A tyrosine on one of the target's helices lies at the heart of this binding site, where several hydrophobic and aromatic side chains of the starting nanobody gather around it. The target is a DUF1311 domain-containing protein from Salipiger sp. IMCC34102, and the sequence used may represent a single domain. Every structure and binding outcome here comes from prediction, and none from measurement.

Target sequence: MVTSAAAQEVACSDPQTQTDMNICAAEAAARADDLLNAEWRVTQSFAKARGLGEVLLEAQRAWLGFRDAQCAAEAARYDGGSLQPLVHANCIERLTLRRTDDLRQFREP

Starting nanobody: QVQLQESGGGLVQAGGSLRLSCVASGRSVSGDLMVWFRQAPGKERKFVAAIWQGVPYYAESVKGRFTISRDNAKNTVHLQMNSLKPEDTAVYYCHSLNLRTNEEYWGKGTQVTVSS

In silico complex, binder last:
Amino acid sequence: MVTSAAAQEVACSDPQTQTDMNICAAEAAARADDLLNAEWRVTQSFAKARGLGEVLLEAQRAWLGFRDAQCAAEAARYDGGSLQPLVHANCIERLTLRRTDDLRQFREP
Amino acid sequence: QVQLQESGGGLVQAGGSLRLSCVASGRSVSGDLMVWFRQAPGKERKFVAAIWQGVPYYAESVKGRFTISRDNAKNTVHLQMNSLKPEDTAVYYCHSLNLRTNEEYWGKGTQVTVSS
Repeated sequence: MVTSAAAQEVACSDPQTQTDMNICAAEAAARADDLLNAEWRVTQSFAKARGLGEVLLEAQRAWLGFRDAQCAAEAARYDGGSLQPLVHANCIERLTLRRTDDLRQFREP
Repeated sequence: QVQLQESGGGLVQAGGSLRLSCVASGRSVSGDLMVWFRQAPGKERKFVAAIWQGVPYYAESVKGRFTISRDNAKNTVHLQMNSLKPEDTAVYYCHSLNLRTNEEYWGKGTQVTVSS
């Protein structure tokens, strides 16, 4: 039952060092990315069946570029410290969860 | 919305200490990333220190001299500044950021002047 996620949960539920906080934020971003990838597979199949595969792929690639640029910009506001990885990871998680919802809505009118 | 009010600035000699406070009103900021920035005349605003879920972050130039802390009961963040140097002279701004929503607020700033 206990997995790497459970060990991560324990570390992230207790008071933590700067390093631990950054690790927890990175893991949350990774989980958001996993959710996006799972949704992408379903929504891409939906789109391909309707002749929309190429158009949606173009949108997804553009969105990935946007995500990376936006989160770099948000993190750069905190230049000069180790806070940048925290802000960057939280931005990645936030935008990725939002995109996952948008993809789900694409196949649910 | 949220208003942030800084206090505790002033004139101090090199080697001295000051304690800045930032009081938030409008809502609790206990769930926010709370940050101190500073801006010297003619320079860009620079990150100084932040506190997230009780864990502090510091710019290299202030590590070991500055301590950030949070009092959630008073909706207040403090910056204890020790061993002050003339290069610490700046307007110090309090900043809040909700990492989930990207909602942010800025205070009006408080002047810190360190003479040699």

Residues are numbered sequentially along each chain, without an antibody numbering scheme. The tyrosine is target Y78, met by binder L97, H95, V35, F37 and F47. The binder's CDR2 loop covers target Q16 to Q18, M21, N22, S82, L83 and L86, while CDR3 also reaches target E74, R77, N90 and R94. Each step mutates the working design, the best nanobody found up to that point.

## Step 1: L99M

Binder L99, in CDR3, rests against target N90. Replacing it with methionine is predicted to strengthen binding, and L99M enters the working design. M99 keeps N90 and also reaches target L86, probably because its longer, unbranched chain can extend along the helix. Nearby, binder L33 shifts from target L83 to Y78, and binder L97 leaves Y78.

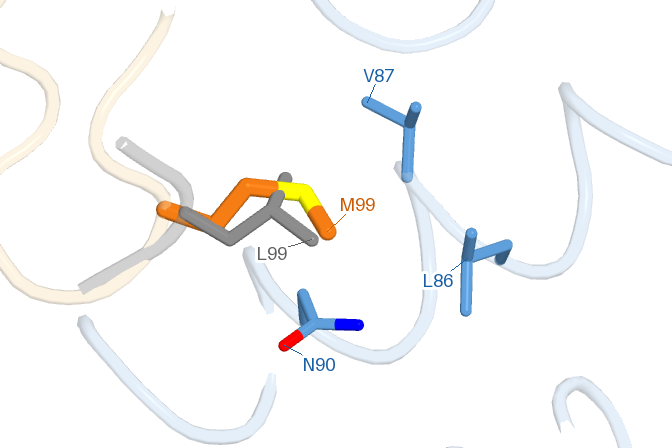
L99M beside target L86, V87 and N90, with the old side chain in gray, the new one in orange and target residues in blue. Throughout, dashed lines are the polar contacts of just the one model drawn; the description keeps to bonds found in a majority of the models.

## Step 2: L33V

In CDR1, L33 now leans on target Y78. The calculation disfavors valine here, so leucine stays. V33 makes no steady contact with the target, although binder W52 picks up target M21. The shorter side chain seems unable to span the gap.

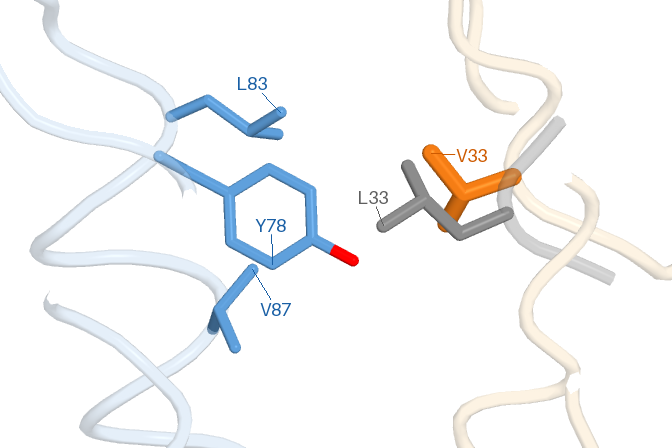
L33V with target Y78, L83 and V87.

## Step 3: L33Y

The same leucine, in contact with target Y78, becomes tyrosine. This is predicted to be strongly deleterious and is discarded. The variant yields no reliable model of the complex, so its contacts cannot be read. One possibility is that a large, rigid ring does not fit the space leucine occupies.

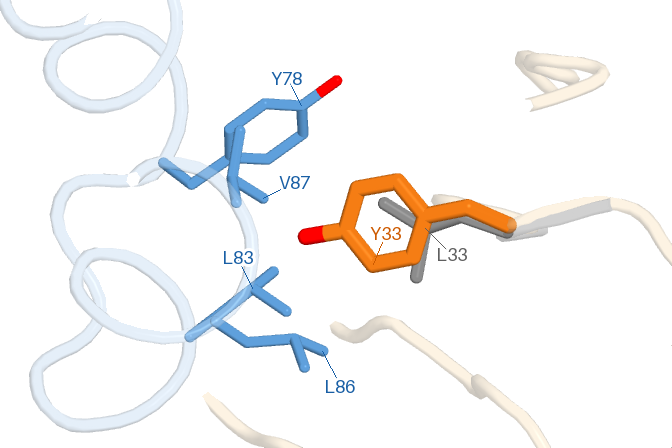
L33Y laid onto the earlier design's pose, with target Y78, L83, L86 and V87.

## Step 4: N102H

N102 of CDR3 lies against target R94. Histidine in its place is predicted to be neutral, and the working design is unchanged. H102 keeps R94 and both touches and hydrogen-bonds to target E74, while binder F37 gains target R77. However, binder Y57 loses its hydrogen bond to target N22, so gains and losses may cancel.

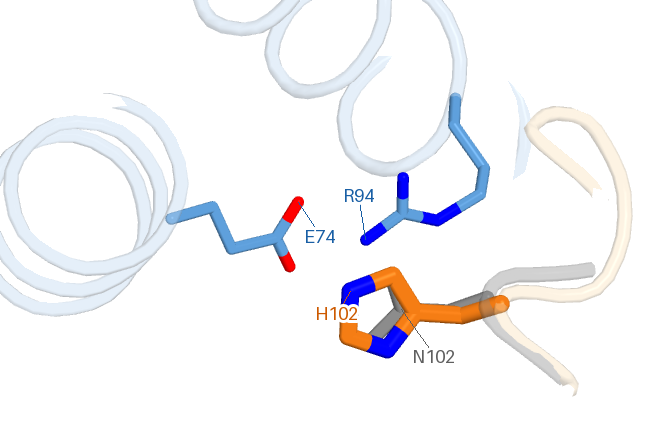
N102H with target E74 and R94.

## Step 5: W52Y, V55I and R100H

In CDR2, W52 contacts target L86, and V55 covers target T17, Q18 and M21; in CDR3, R100 only grazes target R94. Together, W52Y, V55I and R100H are favored by the calculation, and all are carried forward.

Y52 touches target M21 as well as L86, I55 extends to target Q16, and binder L33 regains target L83. H100 remains peripheral, brushing target N90 and R94. A closer fit around M21 and the adjoining loop is a plausible reason, but no single mutation can be credited.

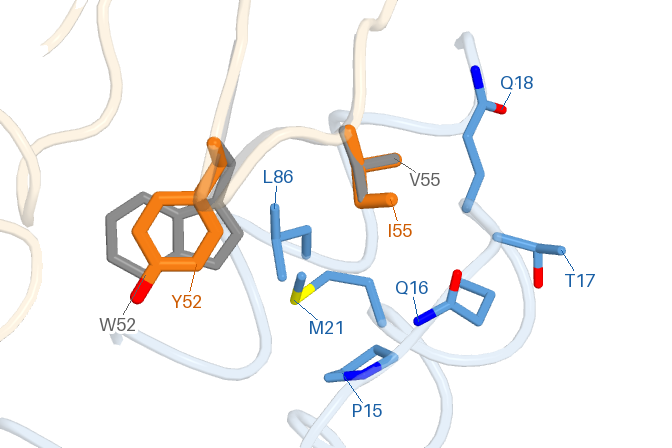
V55I and W52Y with target P15, Q16, T17, Q18, M21 and L86.

## Step 6: G54S

G54 sits in CDR2 with no steady target contact. Serine there is predicted to be beneficial and joins the working design. S54 has no steady contact either, so the interface does not explain the gain. Serine allows fewer backbone conformations than glycine and might steady the loop.

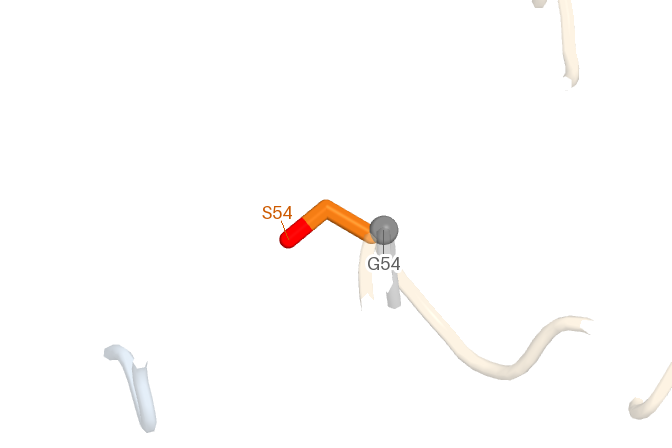
G54S, with no target residue close enough to be drawn.

## Step 7: Y57E

Y57 of CDR2 nestles among target Q18, S82, L83 and L86 and hydrogen-bonds to target N22. Glutamate is predicted to weaken binding sharply, and tyrosine is retained.

E57 hydrogen-bonds to S82 and touches L83 but gives up the other partners. Binder Q53 also loses target M21, the backbone of binder P56 loses its hydrogen bond to Q18, and binder F47 leaves target Y78, which H95 and L97 now engage. A carboxylate probably suits this partly hydrophobic pocket poorly, and the surrounding loop appears to loosen.

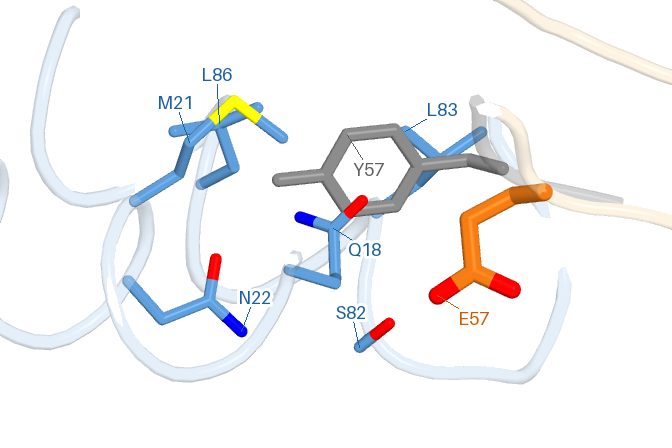
Y57E with target Q18, M21, N22, S82, L83 and L86.

## Step 8: Y52L, Q53R and T101L

Binder Y52 touches target M21 and L86, its neighbor Q53 touches M21, and T101 in CDR3 skims target R94. The combination of Y52L, Q53R and T101L is strongly disfavored by the calculation and is dropped.

L52 keeps only M21, R53 adds a salt bridge to target D14 while holding M21, and L101 has no steady contact. Binder M99 also loses L86, and Y57 loses its bond to target N22. Thinner coverage of L86 may outweigh the salt bridge, though the mutations are not tested separately.

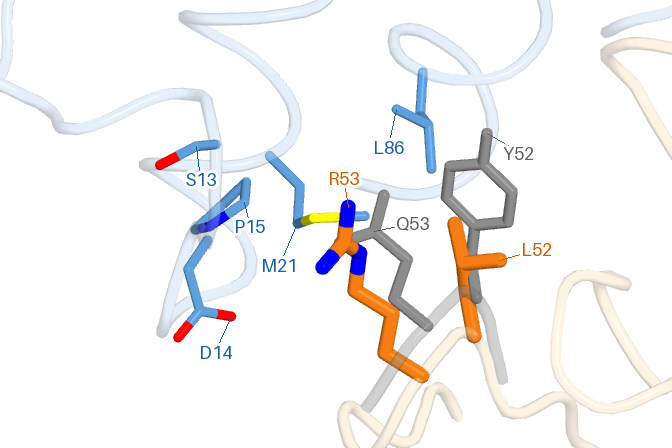
Q53R and Y52L with target S13, D14, P15, M21 and L86.

## Step 9: P56F, H100D and T101S

P56 of CDR2 hydrogen-bonds through its backbone to target Q18, while binder H100 lightly touches target N90 and R94, and T101 brushes R94. Introducing P56F, H100D and T101S is predicted to weaken binding, so none is kept.

The backbone bond survives, and D100 and S101 only graze R94. Binder Y57, however, loses target N22 and L86, and F47 moves from target Y78 to G80. Removing the proline may unsettle its neighbor, although the CDR3 mutations could also contribute.

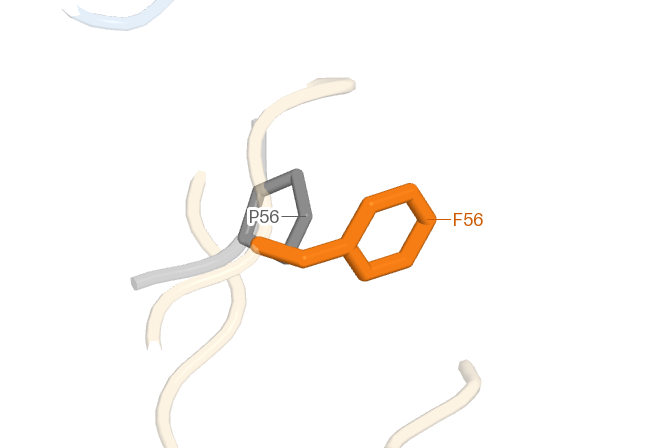
P56F, with no target residue close enough to be drawn.

## Step 10: Y57T

Threonine replaces binder Y57, which bridges target Q18, N22, S82, L83 and L86. The calculation strongly disfavors it, and the working design stands. T57 makes only a hydrogen bond to Q18, and binder Q53, P56 and F47 lose the same contacts as in step 7. Threonine is uncharged, so charge alone cannot explain the sensitivity of this position; a hydroxyl on so short a side chain apparently cannot replace the phenol.

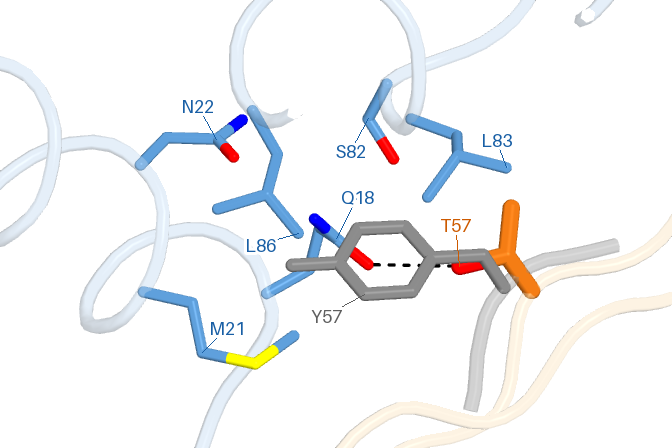
Y57T with target Q18, M21, N22, S82, L83 and L86.

## Step 11: I55F, P56K and E104D

Binder I55 covers target Q16 to Q18 and M21, the P56 backbone bonds to Q18, and E104 in CDR3 forms a salt bridge with target R77. As a set, I55F, P56K and E104D are predicted to be deleterious and are left behind.

Each new residue preserves its predecessor's contacts. The losses fall elsewhere, as binder Q53 leaves M21 and Y57 leaves target N22 and L86. This suggests a shift in CDR2, without showing which mutation causes it.

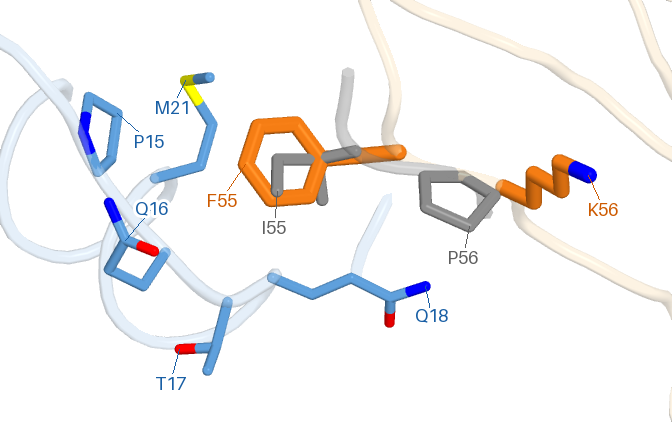
I55F and P56K with target P15, Q16, T17, Q18 and M21.

## Step 12: P56L

Here binder P56, whose contact is the backbone bond to target Q18, changes alone to leucine. Binding is predicted to weaken, and proline stays. L56 keeps the bond, but binder Y57 again loses target N22, and F47 trades target Y78 for G80. Every variant replacing P56 shows this loss at Y57, which suggests that the proline ring helps by shaping the loop.

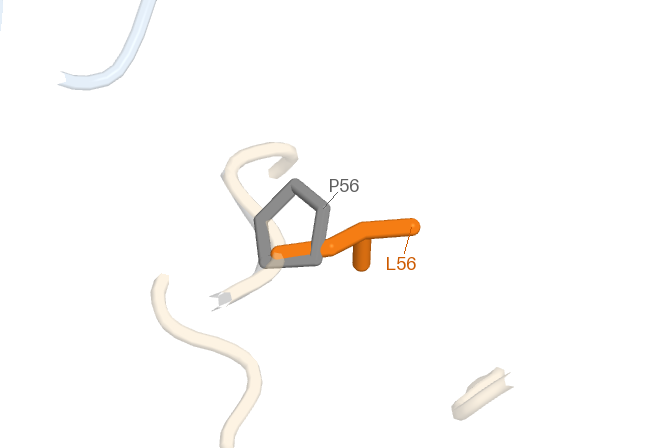
P56L, with no target residue close enough to be drawn.

## Step 13: Y57D

Aspartate takes the place of binder Y57, the residue that bonds to target N22 and contacts Q18, S82, L83 and L86. The mutation is predicted to be highly deleterious and is not adopted.

D57 settles against target G81, S82 and L83, hydrogen-bonding to the backbone of the last two. It no longer reaches Q18, N22 or L86, and binder Q53 and P56 again lose their contacts. New local hydrogen bonds seem a poor exchange for a ring that spans the pocket.

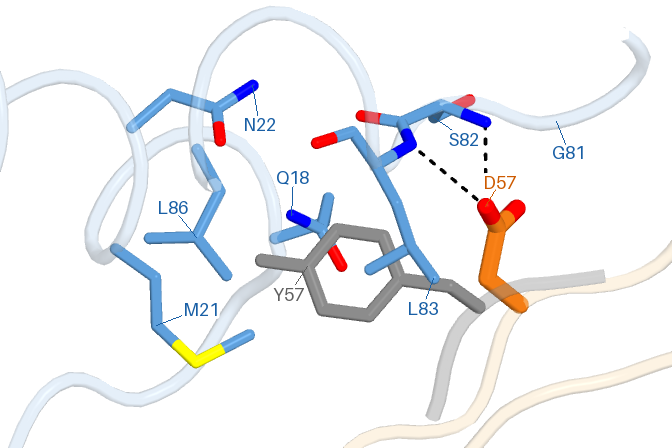
Y57D with target Q18, M21, N22, G81, S82, L83 and L86.

## Step 14: M99S

In the working design, binder M99 now lies along target L86, V87 and N90. Serine is predicted to weaken binding greatly, so methionine remains. S99 keeps N90 and makes a backbone hydrogen bond to target R94, but loses L86 and V87. As step 1 suggests, the value of this position probably lies in reaching that hydrophobic surface.

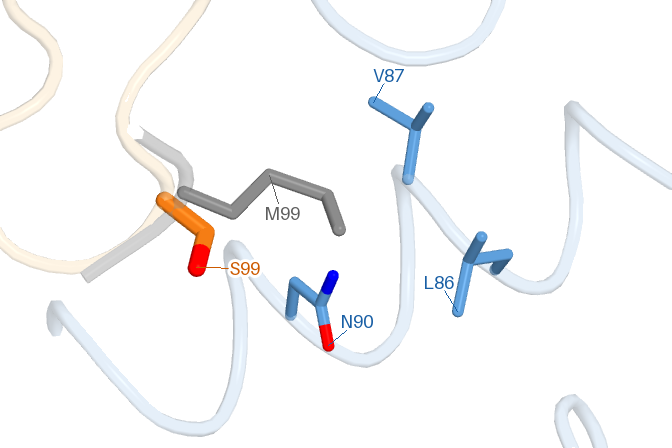
M99S with target L86, V87 and N90.

## Step 15: Q53F, H95Q and M99V

Binder Q53 contacts target M21, H95 in CDR3 just brushes target R77 and Y78, and M99 covers target L86, V87 and N90. The calculation disfavors Q53F, H95Q and M99V together, and they are set aside.

F53 keeps M21 and Q95 hydrogen-bonds to Y78, but V99 touches only N90. Valine is hydrophobic yet short, so lost reach is a likely contributor, though its effect is not isolated.

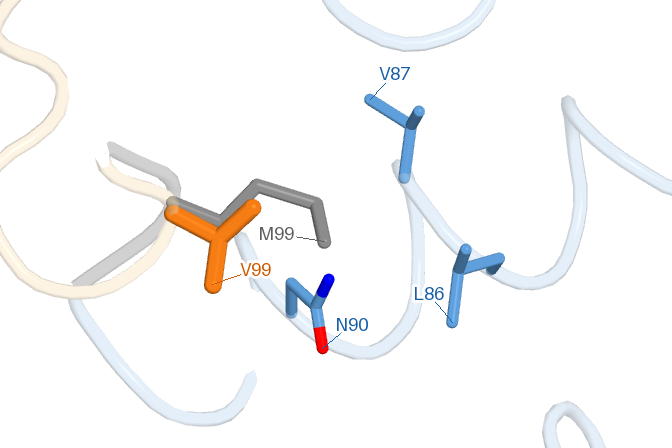
M99V with target L86, V87 and N90.

## Step 16: Y57L

Leucine is substituted for binder Y57, with its hydrogen bond to target N22 and its contacts with Q18, S82, L83 and L86. A large loss of binding is predicted, and Y57 is kept.

L57 holds Q18, S82 and L83 but misses N22 and L86, and binder Q53, P56 and F47 lose contacts as in step 7. Hydrophobicity alone thus appears insufficient. All the replacements tried lack tyrosine's ring and reach, although no other aromatic residue is tested.

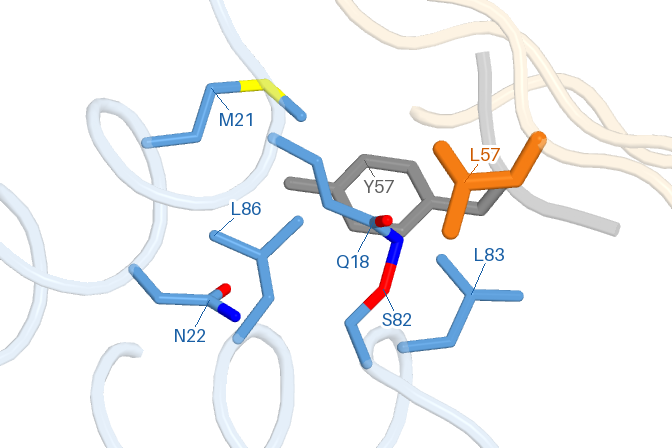
Y57L with target Q18, M21, N22, S82, L83 and L86.

## Step 17: Q53E

Binder Q53, which rests against target M21, becomes glutamate. This is predicted to be deleterious, and glutamine stays. E53 still touches M21, so the contacts do not account for the result. The new negative charge may be unwelcome near target D14.

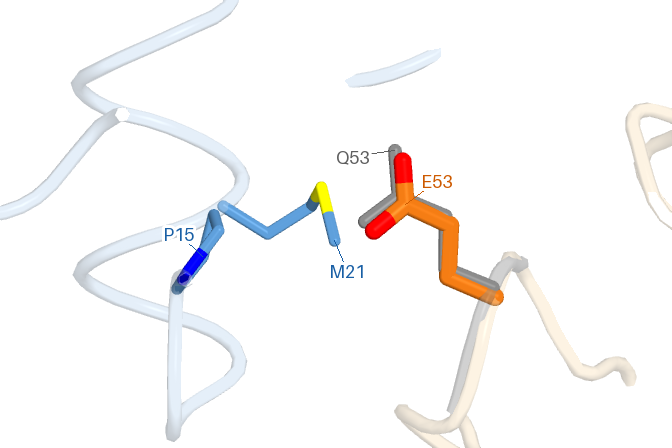
Q53E with target P15 and M21.

## What the target wants from a binder

The best design is the working design from step 6, carrying W52Y, G54S, V55I, L99M and R100H. It is predicted to bind far more strongly than the starting nanobody, and its interface is modelled with confidence.

Final nanobody: QVQLQESGGGLVQAGGSLRLSCVASGRSVSGDLMVWFRQAPGKERKFVAAIYQSIPYYAESVKGRFTISRDNAKNTVHLQMNSLKPEDTAVYYCHSLNMHTNEEYWGKGTQVTVSS

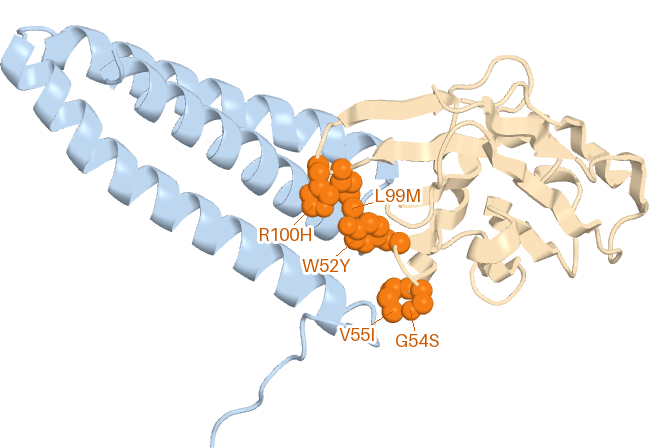
The whole final complex, with the target in pale blue, the binder in pale orange and the side chains that differ from the start as orange spheres.

The predictions favor tyrosine at binder position 57, filling the pocket beside target L83 and L86 and hydrogen-bonding to N22, with proline before it at 56. They favor a long hydrophobic side chain at 99, where methionine covers target L86, V87 and N90, and leucine at 33 over either valine or tyrosine. In CDR2, binder Y52 and I55 are favored as part of a group and lie around target M21, while serine is preferred to glycine at 54 and glutamine to glutamate at 53. Binder V35, F37 and F47 surround target Y78, and E104 pairs with target R77, though none of these is varied alone. Position 102 accepts asparagine or histidine.

The calculations argue against smaller or acidic residues at 57, short ones at 99, a bulky ring at 33 and removal of the proline at 56. They also give little reason to pursue a hydrogen bond or salt bridge at the cost of contact with target L86: even the bond from binder position 95 to target Y78 recurs in designs predicted to bind more weakly.